# Fitting a minibinder to a phosphatase surface

A protein surface that mixes oily side chains with histidines and charged groups poses a chemical problem: a binder must cover the nonpolar parts without stranding polar groups away from water. Here that surface belongs to a tyrosine specific protein phosphatases domain-containing protein from Lotharella globosa. Every structure and binding outcome below is computed, not measured.

Target sequence: MLTVWHRPKTQHIFHLKESGVTMLITCQADREHAQAVGKECKRLGLKWVHVPLGGANLNRLKNREDMAKVITGLDQAYHLLKDGKEKALLHCAAGIHRTGICTYTLLRCSGEAKTRGEAMECIKAIRLHTHDGVRDWRINLAEEILIPLLSEKLSIDAPKQELVEIKDRKILAKLKSLERRGRAMPPSRK

Starting minibinder, 63 residues: MLKKKTKKTKSDKYFEAFQEFMQKVDKKSKKRKKKGKRPFSYEEEEDKFWKDVKKKLKKLKKK

Predicted complex (target, then binder):
């Protein structure tokens, strides 16, 4: 079973355990102090999975060791959730963008949702704010980037890719700007 | 379908009640934003949130 929320305060993780939560999945980078959640989970006997996403713009992570760490985290979450015995809370900071793309990816790769529409209805049922806020362009990135990489890691056939045309001109301009910033970034130092 | 044949554990019922309550809080936060009020505030509403969760779970323990 999987639910989603914003990042819990460390002192409230005990209350999550008392509410039947058995595992937390933290979709935040190390610079956001994600390890503080993991330390408290370990102290309480909760399982912890780290998906070190610094943001929902996946273009920055396509060809780096950072993406490999993200996929390793999603692979771990997938296997822990597979038998249906874990009760997980998946979160980022607000529980919207990074949370939405990770939840979507897990639903699609696990076959719990056969289609994009089914996966989005699952997310809506879990948390309306996450459904409304993740937006189609981020789900397209999950379809194009996370699902193929996770499917390869799992040695499964990737689900049929389902993209939605982005019509919002403000979003299209934003995506072009993000792509130019990625191209303008200097190469790694020697 | 087949998983609905399996009896839910007490822990499963707690988690489902917790998830249902989180969904209620999330909808309340969205309505506050629409009315021009602050959305859900951890500092001001967190104690009430956990008090209400504990109350809900206490009812399940009596069944």
């Amino acid at each position: 079973m999987l639910t989603v929320w914003h990042r819990p305060k460390t002192q409230h993780i005990f209350h999550l355990k008392e509410s039947g939560v058995t595992m937390l999945i933290t979709c935040q980078a190390d610079r956001e102090h994600a390890q503080a959640v993991g330390k408290e989970c370990k102290r309480l006997g909760l399982k912890w999975v780290h998906v070190p996403l610094g943001g929902a713009n996946l273009n920055r992570l396509k060809n780096r060791e950072d993406m490999a760490k993200v996929i390793t985290g999603l692979d771990q979450a997938y296997h822990l959730l597979k038998d249906g015995k874990e009760k997980a809370l998946l979160h980022c900071a607000a529980g919207i963008h990074r949370t939405g793309i990770c939840t979507y990816t897990l639903l699609r790769c696990s076959g719990e949702a056969k289609t994009r529409g089914e996966a989005m209805e699952c997310i809506k049922a879990i948390r309306l704010h996450t459904h409304d806020g993740v937006r189609d362009w981020r789900i397209n990135l999950a379809e194009e980037i996370l699902i193929p990489l996770l499917s390869e890691k799992l040695s499964i056939d990737a689900p049929k890719q389902e993209l939605v045309e982005i019509k919002d001109r403000k979003i299209l301009a934003k995506l072009k700007s993000l792509e130019r910033r990625g191209r303008a970034m200097p190469p790694s130092r020697k | 379908m087949l998983k609905k044949k399996t009896k839910k554990t007490k822990s499963d019922k707690y988690f489902e009640a917790f998830q249902e309550f989180m969904q209620k809080v999330d909808k309340k936060s969205k309505k506050r934003k629409k009315k021009g009020k602050r959305p859900f505030s951890y500092e001001e509403e967190e104690d009430k949130f956990w008090k209400d969760v504990k109350k809900k779970l206490k009812k399940l323990k009596k069944k």

Each candidate is made by mutating the reference, the best binder so far, and is compared with it.

## Along the first helix

What's the binding verdict on D26S? Unfavorable, with weaker binding predicted. Binder Asp26 forms a salt bridge with target Arg127 and hydrogen bonds to His129 and nearby backbone. Serine is shorter and uncharged, which probably costs this reference an anchor, although the candidate cannot be placed reliably.

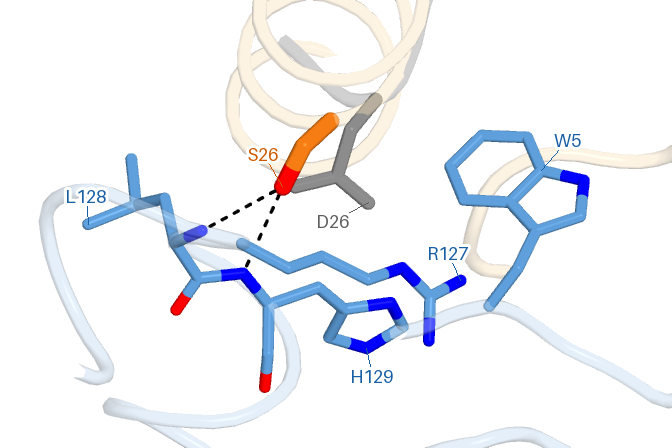
D26S near target Trp5, Arg127 and His129, with the old side chain gray, the new one orange and the target's residues blue. Each close-up shows one of several predicted models, with close polar atoms joined by dashes; some don't hold up in repeat predictions, and the text doesn't count them.

If you tried F15G with Q23R, what would you anticipate? A large decline in predicted binding. Binder Phe15 rests against target Met1, Thr3, Val21 and Lys87, while binder Gln23 hydrogen bonds to the target's Ala125 backbone. Glycine removes the ring, but the new arrangement is uncertain and either mutation could be responsible.

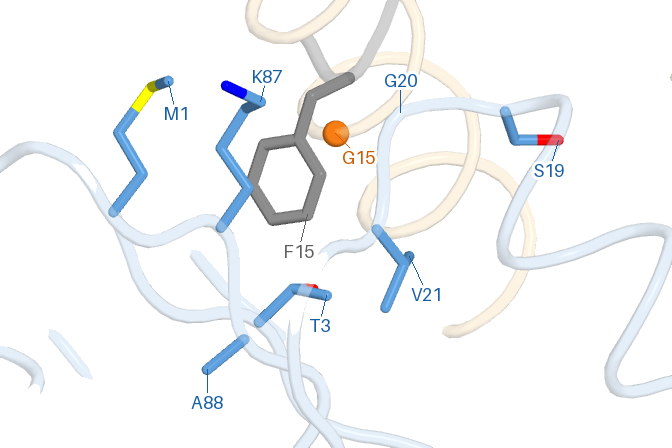
F15G, laid onto the earlier pose, near target Met1, Thr3, Val21 and Lys87.

Would F15D make binding worse or better? Much worse, the prediction says. No dependable complex emerges, but replacing a broad ring with a small carboxylate plausibly sacrifices nonpolar contact, as glycine would.

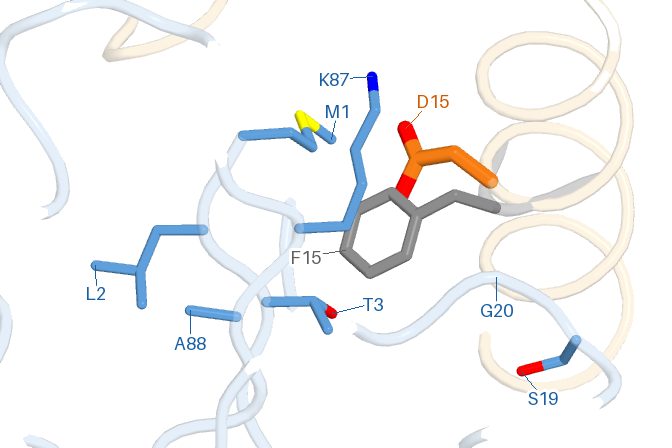
F15D near target Met1, Thr3 and Lys87.

## The second helix and its neighbors

How does V53D fare? Binding is predicted to weaken. Binder Val53 only grazes target Ser19, and the aspartate's placement is unresolved, so contacts explain little. A charge here might disturb the binder's own packing.

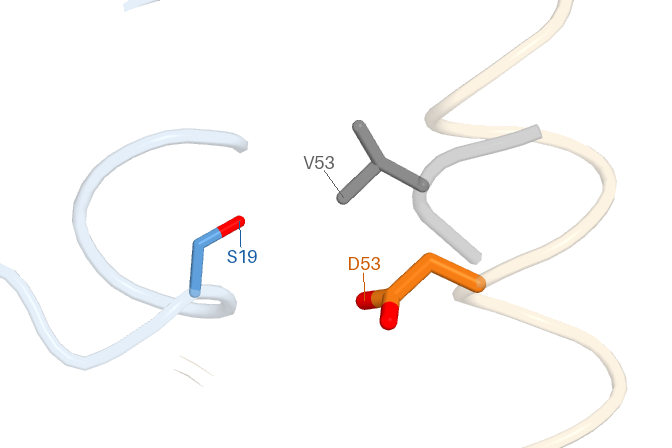
V53D, laid onto the earlier pose, near target Ser19.

What would you expect from K54R? A decline in modelled binding. Binder Lys54 merely brushes target His15, and arginine keeps the charge. Without a trustworthy structure for the candidate, the loss is unexplained.

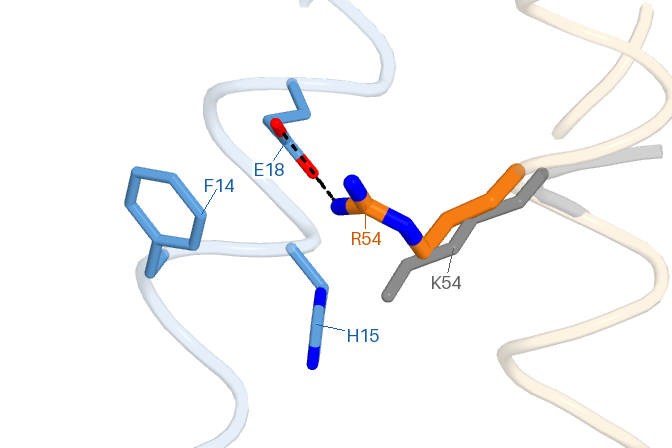
K54R near target Phe14, His15 and Glu18.

Would D26S with Y42Q hurt or help? It is predicted to hurt greatly, and the binder's position becomes uncertain. Besides giving up Asp26, the binder loses the Tyr42 ring that lies against target His6. The drop exceeds that of D26S alone, suggesting that Y42Q adds a cost in this setting.

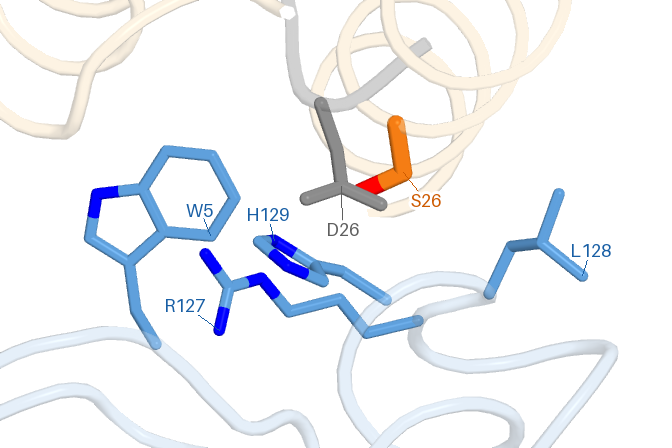
D26S near target Trp5, Arg127, Leu128 and His129.

What's the verdict on W50F? Unfavorable, as computed binding weakens. Binder Trp50 spans target His12, His15 and Leu16. Phenylalanine's smaller ring may cover them less well in this reference, though no reliable model shows it.

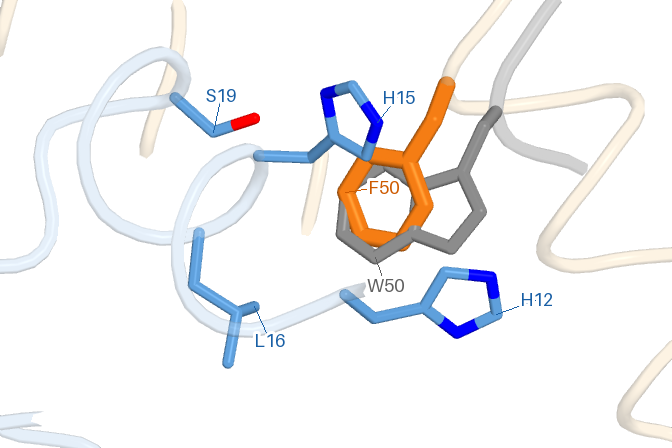
W50F near target His12, His15 and Leu16.

## Around the target's histidine-bearing helix

If you tried Y14K, what would follow? A predicted improvement, making this the new reference. On the binder's first helix, Tyr14 scarcely reaches target Glu18 and Ser19. Lysine hydrogen bonds to the Glu18 backbone and leans on Ser19. Its flexible chain and amine seem to suit this polar edge, even though binder Phe15 loses its backbone hydrogen bond to Ser19.

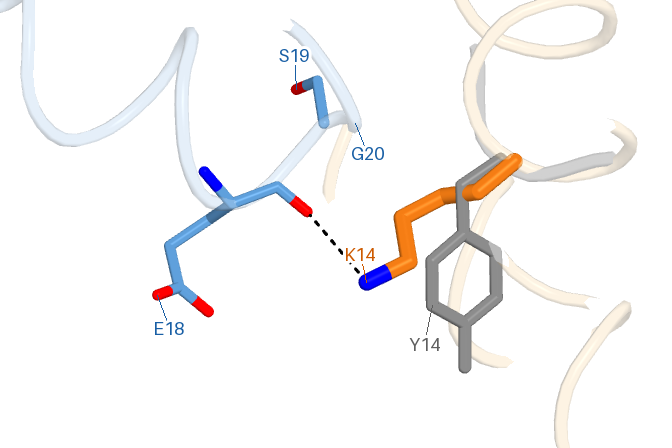
Y14K near target Glu18, Ser19 and Gly20.

Would Y42Q, E46D and W50F together be worse or better? Neither, by prediction, so the reference stays. Binder Gln42 still touches target His6 but lacks tyrosine's hydrogen bonds. Binder residue 46 shifts its hydrogen bond from target His12 to His6, and Phe50 keeps tryptophan's partners. The cost of W50F apparently depends on the surrounding sequence.

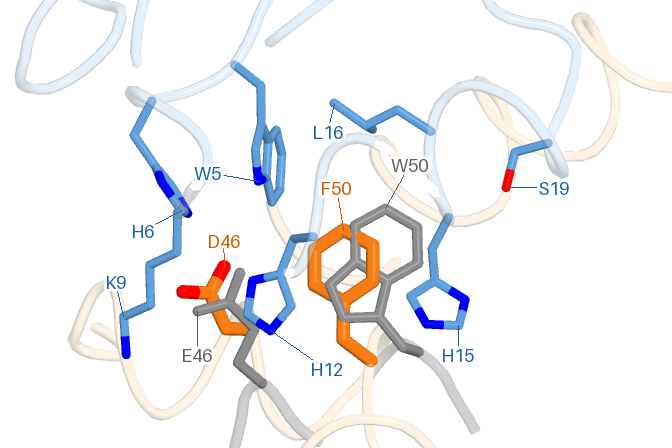
W50F and E46D near target His6, His12, His15 and Leu16.

## The binder's N-terminal loop

What's the binding verdict on M1F? Favorable, with stronger binding predicted, and it is carried forward. Binder Met1 touches target Leu81 and Ser110; phenylalanine also reaches target Leu2, Leu106 and Glu112 and makes backbone hydrogen bonds. Binder Leu2 gains contacts too. Broader nonpolar contact probably outweighs the hydrogen bonds that binder Asp26 loses to target Leu128 and His129.

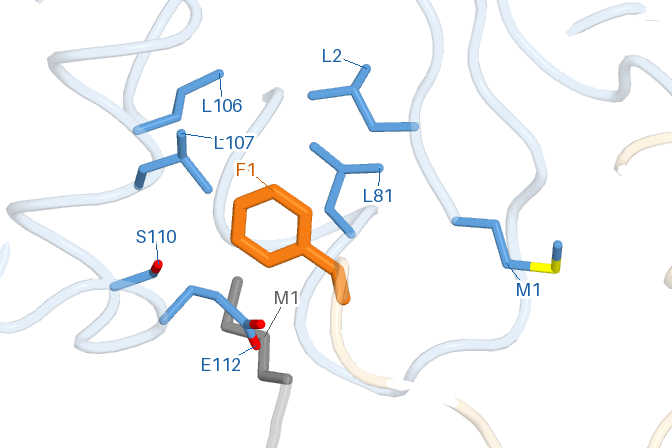
M1F near target Leu2, Leu81, Leu106 and Glu112.

## Around target Trp5 and Arg127

What would you anticipate from D26S, Y42Q and E46D together? An improvement in predicted binding, and all three enter the reference. Binder Ser26 gives up the salt bridge to target Arg127. Binder Gln42 meets target His6 and Ala94, where tyrosine met Trp5 and His6, and residue 46 moves its hydrogen bond from target His12 to Trp5. Binder Glu45 also engages target Trp5 and His6.

No single mutation earns the credit. Asp26, already stripped of hydrogen bonds, may now be cheaper to lose than at the start.

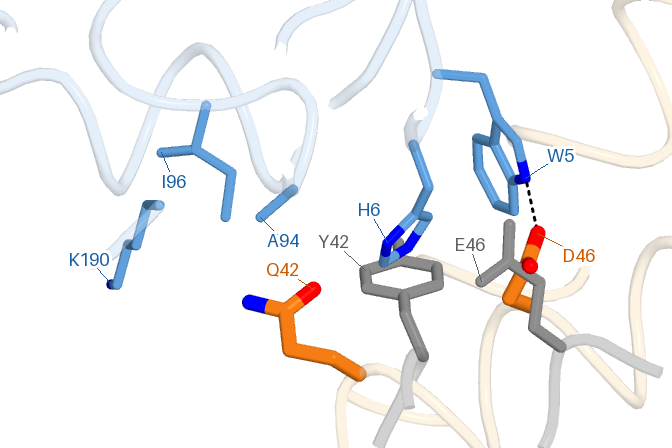
Y42Q and E46D, with the old binder laid onto the new pose, near target Trp5, His6 and Ala94.

Would S11Q, K34R and E45F weaken or strengthen binding? They are predicted to weaken it sharply. Binder Phe45 still touches target Trp5 but lacks glutamate's salt bridge to Arg127 and hydrogen bond to His6. Binder Gln11 gains contact with target Gly20, while residue 34 has no lasting partner before or after. E45F is the likeliest cause, though it is not isolated.

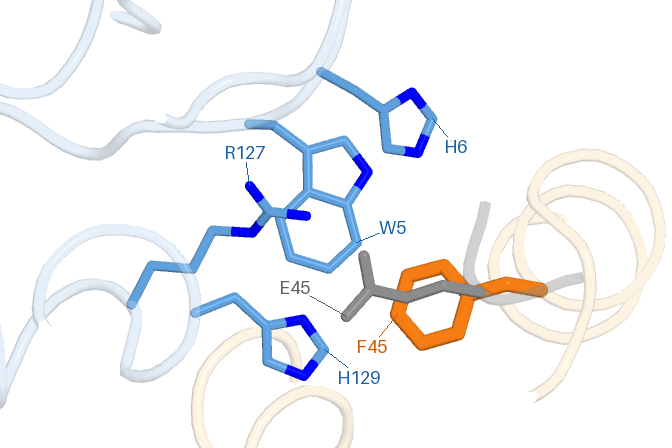
E45F near target Trp5, His6, Arg127 and His129.

How do S11Q, K30H and W50H fare? Unfavorably, with weaker modelled binding. Binder His30 loses lysine's salt bridge to target Asp132. Binder His50 hydrogen bonds to target His12 and His15 but, unlike tryptophan, misses Leu16. Either loss could outweigh binder Gln11 settling against target Gly20 and Lys87.

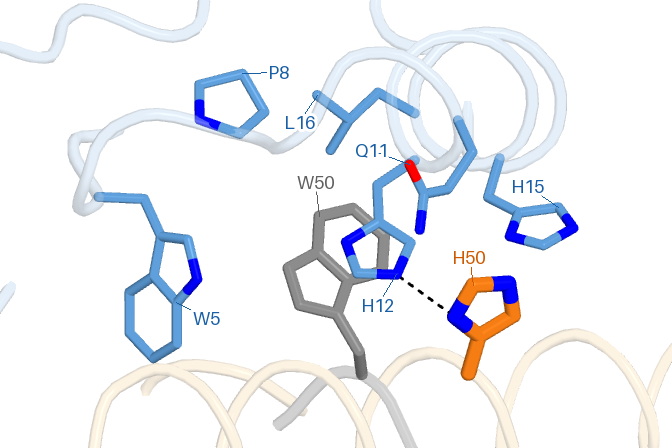
W50H near target His12, His15 and Leu16.

If you tried M22V, what would you expect? Predicted binding improves, and Val22 is kept. On the binder's first helix, methionine lies against target Thr3, Val4 and Trp5; valine meets Trp5 and Arg127. Its compact shape may let neighbors settle, since binder Gln19 gains a hydrogen bond to the target's Ile126 backbone and binder Phe15 reaches target Ala88.

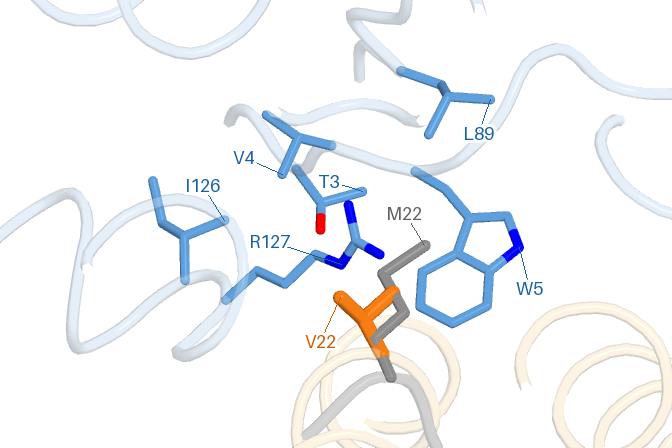
M22V near target Thr3, Val4, Trp5 and Arg127.

Would reverting with D46E be worse or better? Neither, in the prediction, so Asp46 stays. The longer glutamate still touches target His6 but drops the hydrogen bond to Trp5. A new bond from binder Ser26 to the target's His129 backbone may compensate.

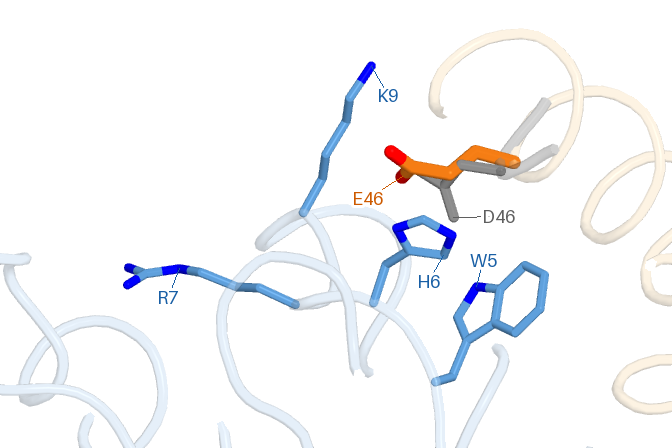
D46E near target Trp5, His6, Arg7 and Lys9.

## Across the loop and both helices

What's the verdict on F1N with F18L? Favorable, as computed binding strengthens, and both are carried forward. Binder Asn1 leaves the patch around target Leu81 and Leu106 for target Met1. Binder Leu18 keeps target Leu16 and Ser19 but releases Thr3 and Val21. Contacts mostly shrink, so they do not explain the gain.

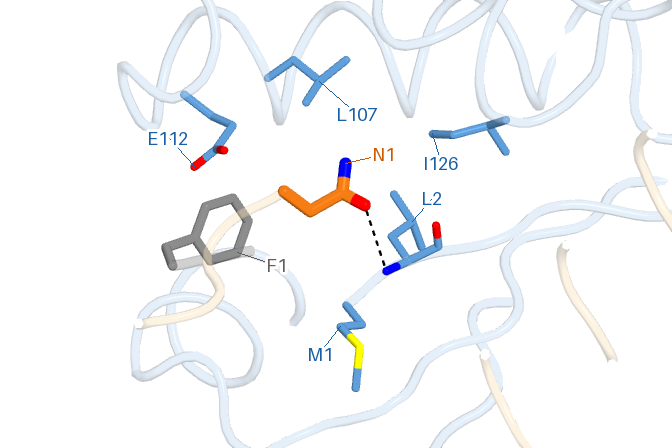
F1N, with the old binder laid onto the new pose, near target Met1, Leu2 and Glu112.

What would you anticipate from V22M, K27I and E45M? A decline in predicted binding. Binder Met22 trades target Arg127 for Thr3, and binder residue 27 remains at the fringe of target Leu128. Binder Met45 touches target His129 but forfeits glutamate's hydrogen bonds and salt bridge. Undoing Val22 and removing that charge may both contribute.

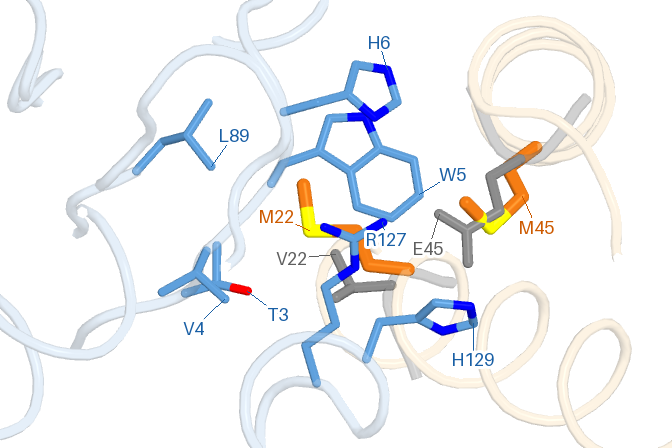
V22M and E45M near target Thr3, Trp5, Arg127 and His129.

Would L18I, E45L and L57Q make binding worse or better? Worse, by prediction. Binder Ile18 loses target Leu16, while binder Gln57 gains hydrogen bonds to target His15 and Ser19. Binder Leu45 cannot pair with target Arg127, and binder Lys61 loses its salt bridge to target Glu18. Lost charge pairing is a plausible cause, but the mutations cannot be separated.

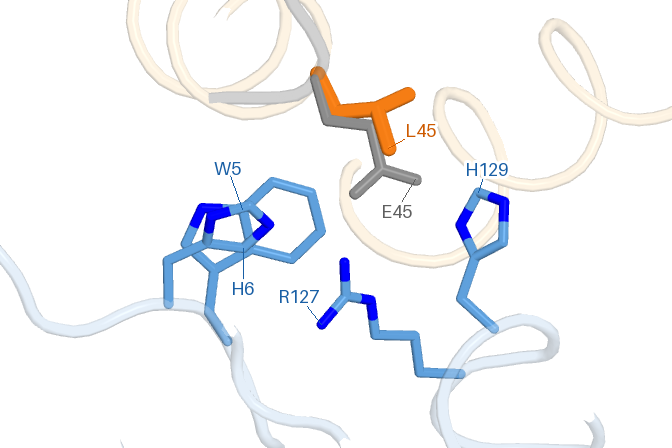
E45L near target Trp5, His6, Arg127 and His129.

## The whole interface

The best design is the candidate that introduces F1N and F18L. Relative to the start it carries M1N, Y14K, F18L, M22V, D26S, Y42Q and E46D. It is predicted to bind far better, with a confidently modelled interface.

Final sequence: NLKKKTKKTKSDKKFEALQEFVQKVSKKSKKRKKKGKRPFSQEEEDDKFWKDVKKKLKKLKKK

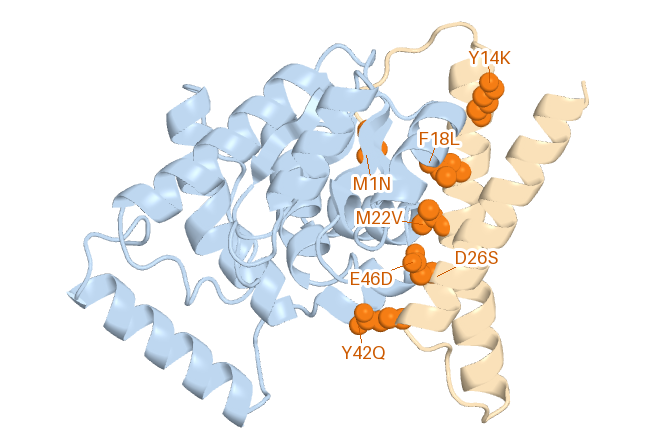
The final complex, with the target pale blue, the binder pale orange and side chains that differ from the start as orange spheres.

The predictions favor large rings at binder positions 15 and 50: phenylalanine over the target strands around Thr3 and Lys87, and tryptophan against target His12 and Leu16. Between them, they prefer compact Val22 beside target Trp5 and accept Leu18 against target Leu16. At the polar edge, they favor binder Lys14 over tyrosine.

They also favor an acidic partner for target Arg127, supplied first by binder Asp26 and later by Glu45. Every candidate replacing Glu45 has weaker predicted binding, though each carries other mutations. Binder Asp12, Lys30 and Lys61 pair with target Lys87, Asp132 and Glu18 respectively, and binder position 46 accepts either acid.

The predictions discourage stripping the binder's ring from position 15, placing aspartate at 53 or arginine at 54, and leaving target Arg127 without a countercharge.